The target was an Enterococcus protein containing a PTS EIIA type-2 domain, a module of bacterial sugar phosphotransferase systems.

Target sequence: MELISKELIDLNQSCSSKQEVFEQAAAIAFQHGRITDQEKVVEGLFQREAQTSTGMIDGFAIPHTQNEAVKVPSIIILRNAADIEWETMDDSNVRFVLAILIPKQAENNLHLKILSAISRKLMDERYRKFLLAAESRTEVVDLLEGIS

Starting 94-residue minibinder: NKKEKKEAKKKIKKLEKLVEKLSPKDRKRAKKILKKAEKFLDKIEDKEAEKVAEALKIVEGAEKQFEEALKNPGGKVSPLAALVSMLPLLADLV

In silico complex, binder last:
């Protein structure tokens, strides 16, 4: 099963809070057989978020959890129609979320490798703009090629 | 690994000096990021050699990107963006 897949992408979300984002990400992951327990995944996302916010810059956030309910490494991608209140490093609100779900038994470095690859892409303003403007899920998959 | 942790801290201190070149708003944000980065480095025990080596690698990468961004104003990567990428990676080592 692929780390990034069109089935894990929703570009037309209408979440109003971080809670709803985490719930929607878990629901998508559950629907596509990536996790076994939505509540445990949501709890894990909040537990990691509590250490330090995963809100980045220019409307992006990378919430993540290494969690016993995750079967397969997965990135759930949600673009929201409106700003979501989220602590970020540039005081922006969040519109684009990459939720990174890692199995508990995965190598210690797997999440770090994935986070590093995503961070390198997101440092580039052009990639951030292309992701925010993407017109199809296929375009998002293509833009994130190389992470998988 | 005690030497690598000290080296990572030296690079944070170098970055603290370089952030003075940023706008007042970005300088304040960059200083907060660097302070948090140093706190995460302090939480990594010296005996955890693999984590210390990875922390140094993360800081070195951020330093290179930050310096390149300073040399190329208006480029694809801002100085602040280079520092932002470092923090979640360091937090996950703790």
């Amino acid at each position: 099963m692929e780390l990034i897949s069109k089935e894990l992408i929703d570009l037309n979300q209408s979440c109003s809070s971080k809670q709803e984002v985490f719930e929607q990400a878990a629901a998508i992951a559950f629907q596509h057989g990536r996790i076994t327990d939505q509540e445990k995944v949501v709890e894990g996302l909040f537990q990691r978020e509590a250490q330090t916010s995963t809100g980045m810059i220019d409307g992006f956030a990378i919430p993540h959890t290494q969690n016993e309910a995750v079967k397969v490494p997965s990135i759930i991608i949600l673009r929201n129609a409106a700003d979501i209140e989220w602590e970020t490093m540039d005081d922006s609100n969040v519109r684009f979320v990459l939720a990174i779900l890692i199995p508990k038994q995965a190598e210690n470095n797997l999440h770090l490798k994935i986070l590093s690859a995503i961070s390198r892409k997101l440092m580039d303003e052009r990639y951030r703009k292309f992701l925010l403007a993407a017109e199809s899920r296929t375009e998002v998959v293509d833009l994130l090629e190389g992470i998988s | 690994n005690k030497k690598e942790k000290k080296e990572a801290k030296k690079k944070i201190k170098k970055l603290e000096k370089l952030v003075e070149k940023l706008s007042p708003k970005d300088r304040k944000r960059a200083k907060k990021i660097l302070k948090k980065a140093e706190k995460f480095l302090d939480k990594i025990e010296d005996k955890e050699a693999e984590k210390v080596a990875e922390a140094l690698k993360i800081v070195e990468g951020a330093e290179k990107q930050f310096e390149e961004a300073l040399k190329n104003p208006g480029g694809k990567v801002s100085p602040l963006a280079a520092l932002v990428s470092m923090l979640p990676l360091l937090a996950d080592l703790v």

The target's site comprised R48 through I57, I62, H64, the M89–D91 loop and the largely helical stretch from H111 to R126. All structures and effects described here were model predictions, untested by experiment. Every mutation was made in the binder, on the running best of the time.

The first mutant combined K76I and L80A. Loop residue K76 had touched target D124 and R126 and shared a backbone hydrogen bond with target E125; L80 had grazed target D90. The pair likely disfavored complex formation and was dropped. I76 kept the loop contacts without placing like charges together, but A80 lost touch, and binder R29 lost its hydrogen bond to target D90, perhaps outweighing that relief.

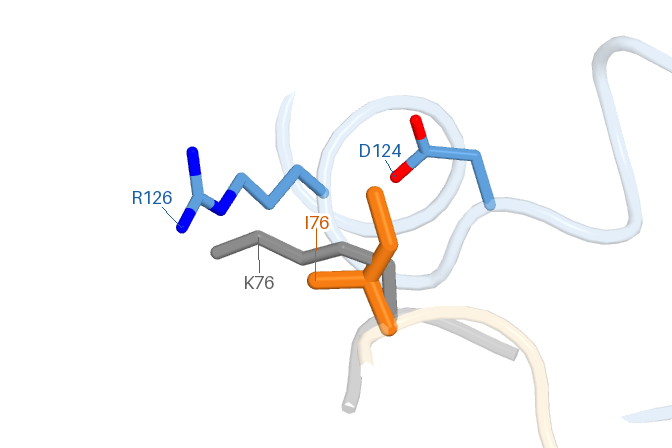
K76I near target D124 and R126, with the old side chain gray, the new one orange and target residues blue. These views use one predicted model apiece and draw its polar contacts as dashes; the text counts only contacts that most of the models share.

Q65I and S85A changed residues in helices 3 and 4, both lying against target M123. This variant was predicted to bind more strongly and became the running best. Both kept that contact, A85 added target S119, and binder A81 reached target M123, while binder K36 paired with target E87. Nonpolar groups plausibly suited the methionine better, though neither mutation was tested alone.

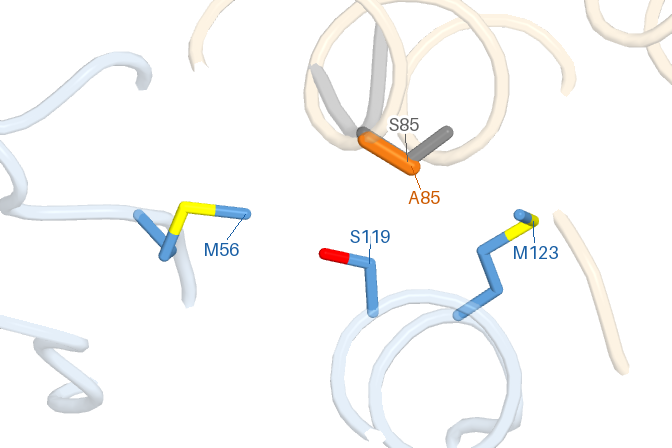
S85A with target M56, S119 and M123.

R29L came with A82V and L93F. R29, in helix 2, had hydrogen-bonded to the backbone of target D90 and formed a salt bridge with target D91; A82 and L93 had skimmed target M123 and L112, respectively. The predicted effect was much weaker binding. F93 settled against target L112 and L29 against target M89 and D90, but leucine could make neither of arginine's polar bonds, a probable cost.

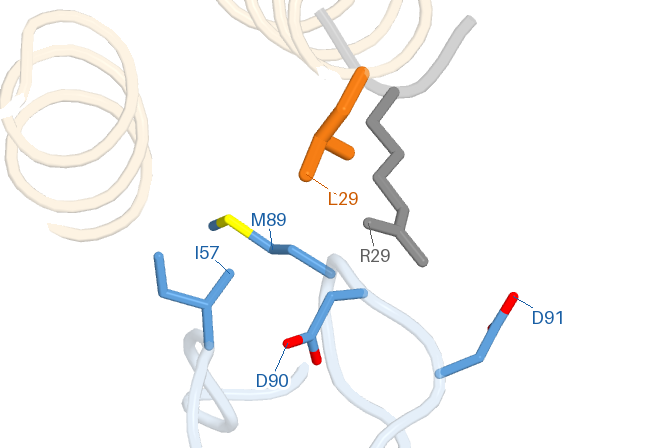
R29L with target I57, M89, D90 and D91.

P88A and A91S both lay in helix 4, where P88 had rested on target M56 and I62, and A91 had brushed target R48, Q51 and T52. The variant was expected to lose much affinity. S91 hydrogen-bonded to target R48, but A88 only grazed target L115, so lost nonpolar packing may have contributed.

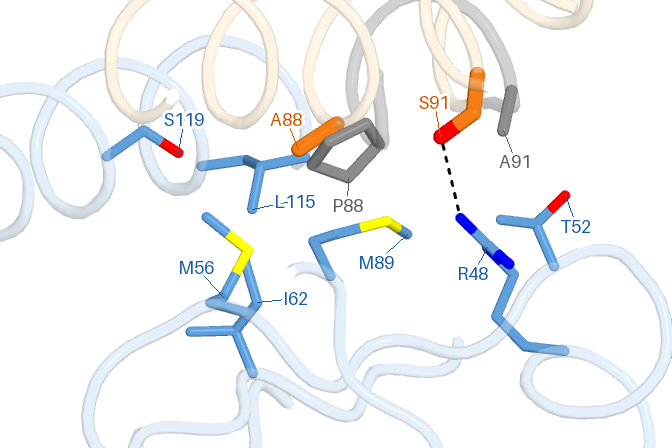
P88A and A91S with target R48, T52, M56 and I62.

R29E and V77K altered the arginine bound to target D90 and D91 and a loop valine touching target M123. Together they likely disfavored complex formation strongly. No reliable bound structure emerged, though repulsion between glutamate and the two aspartates was a reasonable suspect.

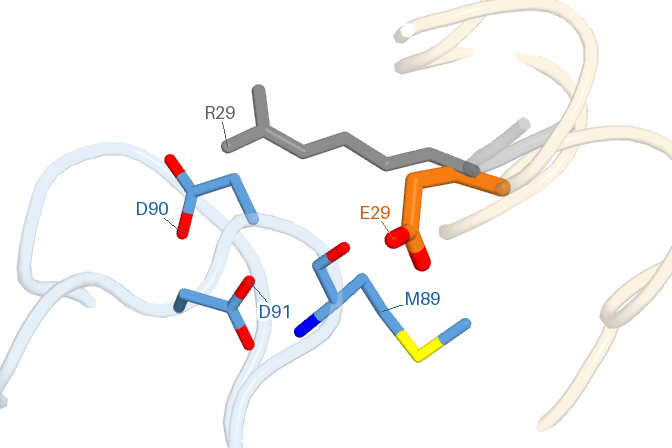
R29E with target M89, D90 and D91.

V84I enlarged a helix 4 residue nestled against target M56, I57 and M89. The variant was predicted to bind more weakly than the running best. Isoleucine kept all three partners, but binder P88 left target M56 and the K36 salt bridge vanished. The extra carbon may have nudged its neighbors in this background.

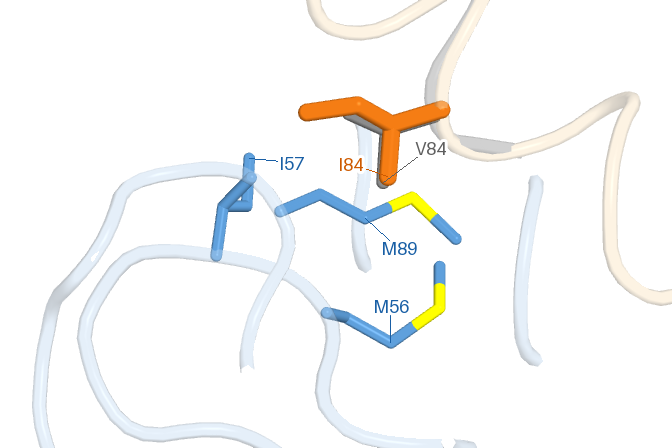
V84I with target M56, I57 and M89.

Another mutant joined K36R, E54M and A85H. K36 had paired with target E87, E54 had touched target L112, and A85 had met target S119 and M123. Binding was predicted to be neither stronger nor weaker, so the running best stayed. R36 preserved the salt bridge, M54 shifted to target N109, and H85 added target M56, L122 and a hydrogen bond to target S119. Binder P88 left target I62, possibly offsetting these gains.

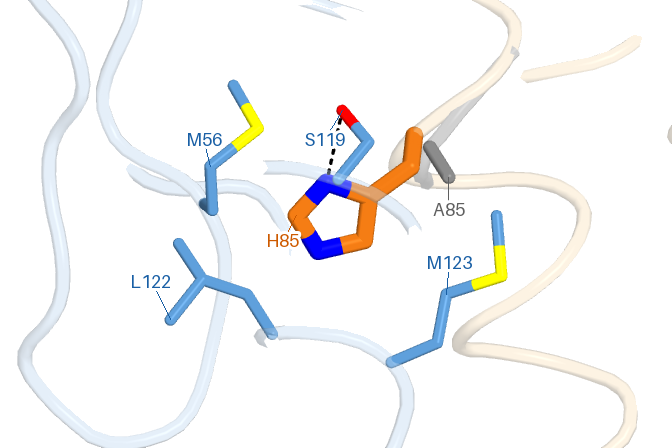
A85H with target M56, S119, L122 and M123.

P88Q and L89N replaced the proline on target M56 and I62 and the helix 4 leucine on target L112, L115 and S116. The variant was expected to lose affinity. Q88 hydrogen-bonded to target R48 and the backbone of target S53, while N89 scarcely reached the leucines. The new bonds apparently did not repay the lost hydrophobic contact.

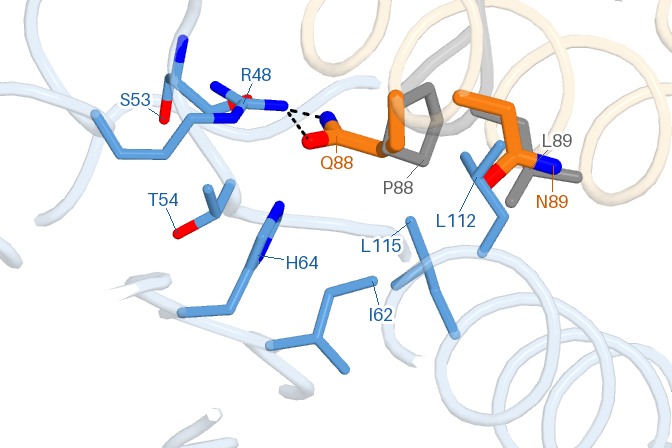
P88Q and L89N with target R48, S53, I62, L112 and L115.

R29E and V77K returned alongside L89F, changing residues that had contacted target D90 and D91, M123, and the L112–S116 patch, respectively. The trio likely disfavored complex formation strongly. Again the binder could not be placed reliably; since the first two mutations had done that already, little was learned about phenylalanine.

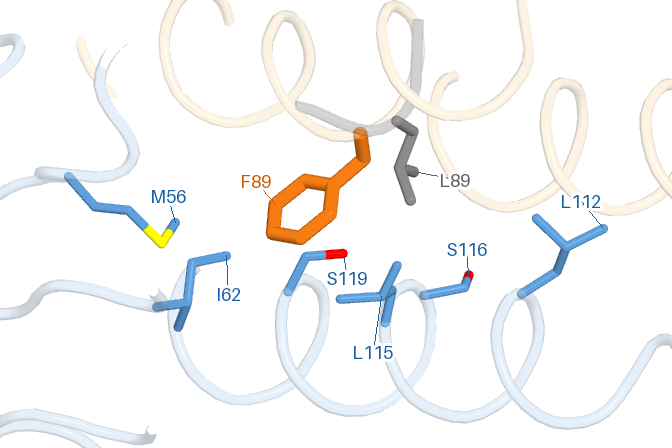
L89F with target L112, L115, S116 and S119.

I65M, P88E and L89Q changed the residues on target M123, on target M56 and I62, and on the L112–S116 patch. The variant was predicted to bind more weakly. M65 kept its partner, E88 formed a salt bridge with target R48, and Q89 retained only target L115. Polar residues at 88 and 89 again seemed a poor exchange for nonpolar ones.

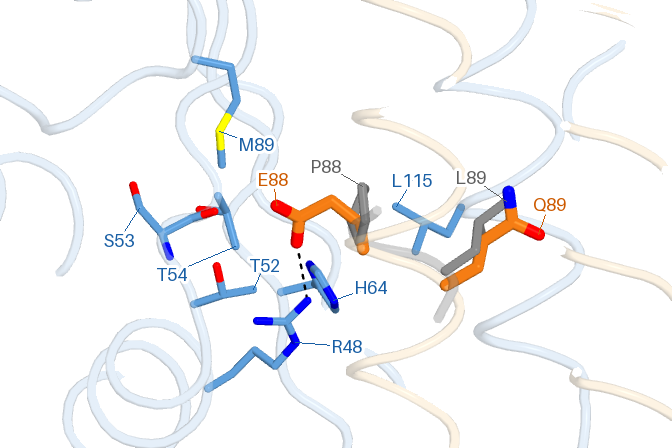
P88E and L89Q with target R48, T54 and L115.

R29K was paired with L87Y. R29 had held target D90 and D91, and helix 4's L87 had touched target M89. The computed effect was much weaker binding. Y87 kept its contact, but K29 merely lay against target D90, without either polar bond. Positive charge alone seemed insufficient, although the tyrosine may have shared the blame.

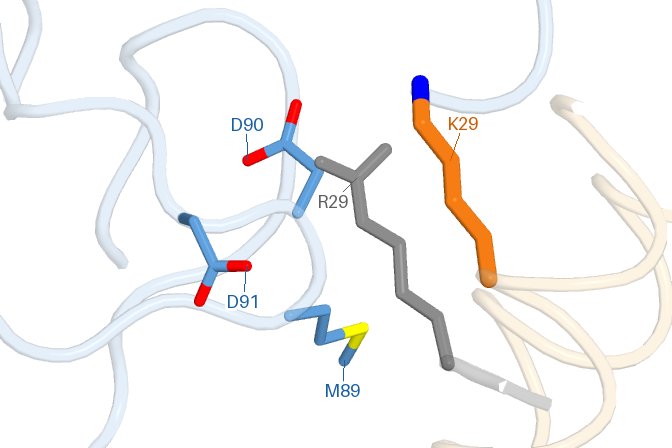
R29K with target M89, D90 and D91.

R29V and V84A shortened the arginine at target D90 and D91 and the valine on target M56, I57 and M89. The variant was expected to lose affinity. V29 touched only target D90 and A84 only target M89, so both missing polar bonds and thinner packing could have mattered.

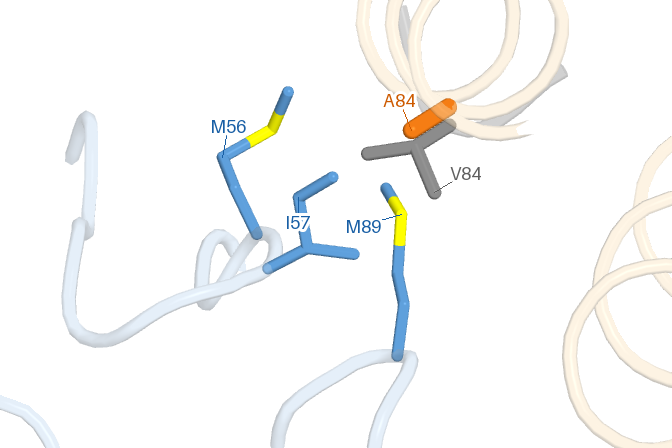
V84A with target M56, I57 and M89.

P88I alone replaced the proline resting on target M56 and I62. It likely favored complex formation and became the running best. I88 contacted target T54 and I62, and its backbone hydrogen-bonded to target R48. Binder S78 gained a backbone hydrogen bond with target M123, and A81 and A82 gained contacts, although the K36 salt bridge and some V77 and V84 packing disappeared. A larger nonpolar side chain probably seated helix 4 better.

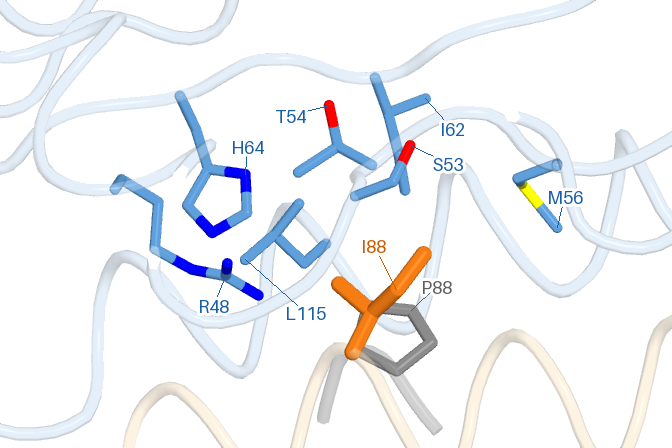
P88I with target R48, T54, M56 and I62.

I33V, F40W and A91E were tried together. In helix 2, I33 had touched target M89 and F40 target T52; the A91 backbone had hydrogen-bonded to target Q51. The variant was predicted to bind much more weakly. E91 hydrogen-bonded to target T52, but V33 nearly lost its partner, W40 had no stable one, and binder I88 left target R48 and T54. The fit seemed to loosen in several places.

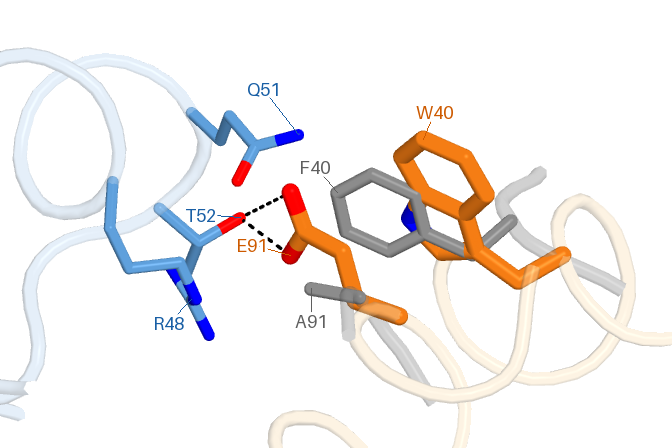
A91E and F40W with target R48, Q51 and T52.

I88A came with D92W. I88 had contacted target R48, T54 and I62; D92, in helix 4, had formed a salt bridge with target R48, hydrogen-bonded to target H64 and touched target H111. The predicted effect was little change in binding, and neither was retained. A88 made only glancing contacts, while W92 spread over target H64, T65, I102, H111 and L115, perhaps compensating for the lost packing and polar bonds.

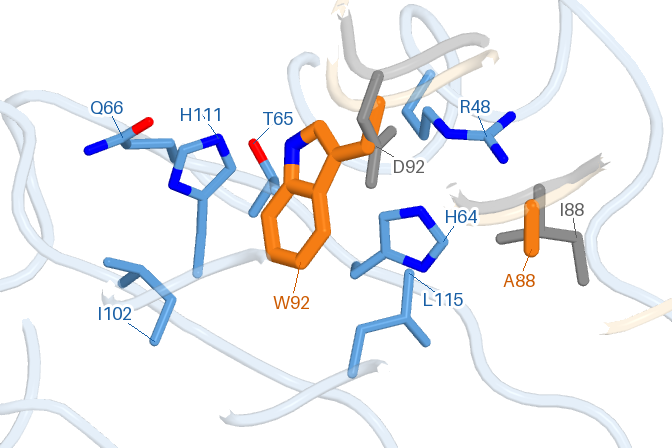
D92W and I88A with target R48, H64, T65, I102, H111 and L115.

L89I reshaped the residue on target L112, L115 and S116. The variant was expected to keep the affinity of the running best, which stayed in place. I89 held target L115 and S116 while binder L93 took over target L112, suggesting that either aliphatic shape could serve.

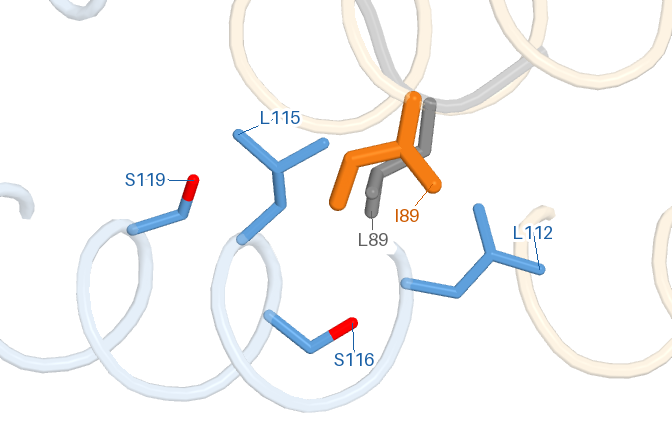
L89I with target L112, L115, S116 and S119.

G75S, V84I and D92E were combined. Loop residue G75 had lacked a stable partner, V84 had touched target M56 and M89, and D92 had engaged target R48, H64 and H111. The trio likely favored complex formation and was carried forward. S75 grazed target D124 and I84 kept valine's partners. E92 preserved both polar bonds and also reached target L112 and L115, although binder L89 left target L112. Glutamate's extra length was a plausible benefit, but it was not isolated, and V84I alone had been unfavorable in an earlier background.

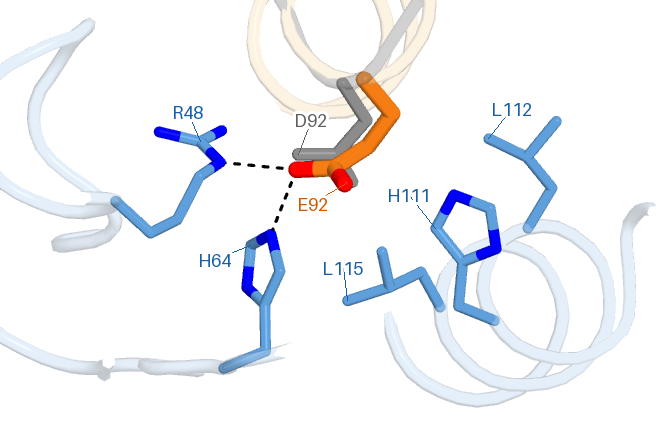
D92E with target R48, H64, H111, L112 and L115.

That mutant was the overall best, carrying Q65I, G75S, V84I, S85A, P88I and D92E. It was predicted to bind far better than the start, with a confidently modelled interface.

Final sequence: NKKEKKEAKKKIKKLEKLVEKLSPKDRKRAKKILKKAEKFLDKIEDKEAEKVAEALKIVEGAEKIFEEALKNPGSKVSPLAALIAMLILLAELV

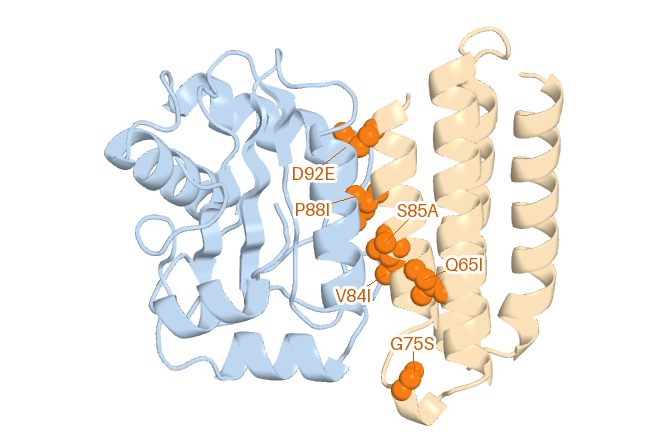
The final complex, with the target pale blue, the binder pale orange and side chains differing from the start as orange spheres.

For this target, the predictions favored a largely nonpolar helix 4 flanked by polar anchors. They favored isoleucine at binder position 88 against target T54 and I62, leucine or isoleucine at 89 against target L115, valine or isoleucine at 84 against target M56 and M89, and nonpolar residues such as I65 and A81 around target M123. The preferred anchors were arginine at 29 for target D90 and D91, and an acid at 92 for target R48 and H64, although tryptophan there was tolerated alongside A88. The predictions argued against polar residues at 88 and 89 together and against replacing R29, even with lysine, though R29 was never changed alone. Extra hydrogen bonds did not generally help when packing was lost with them.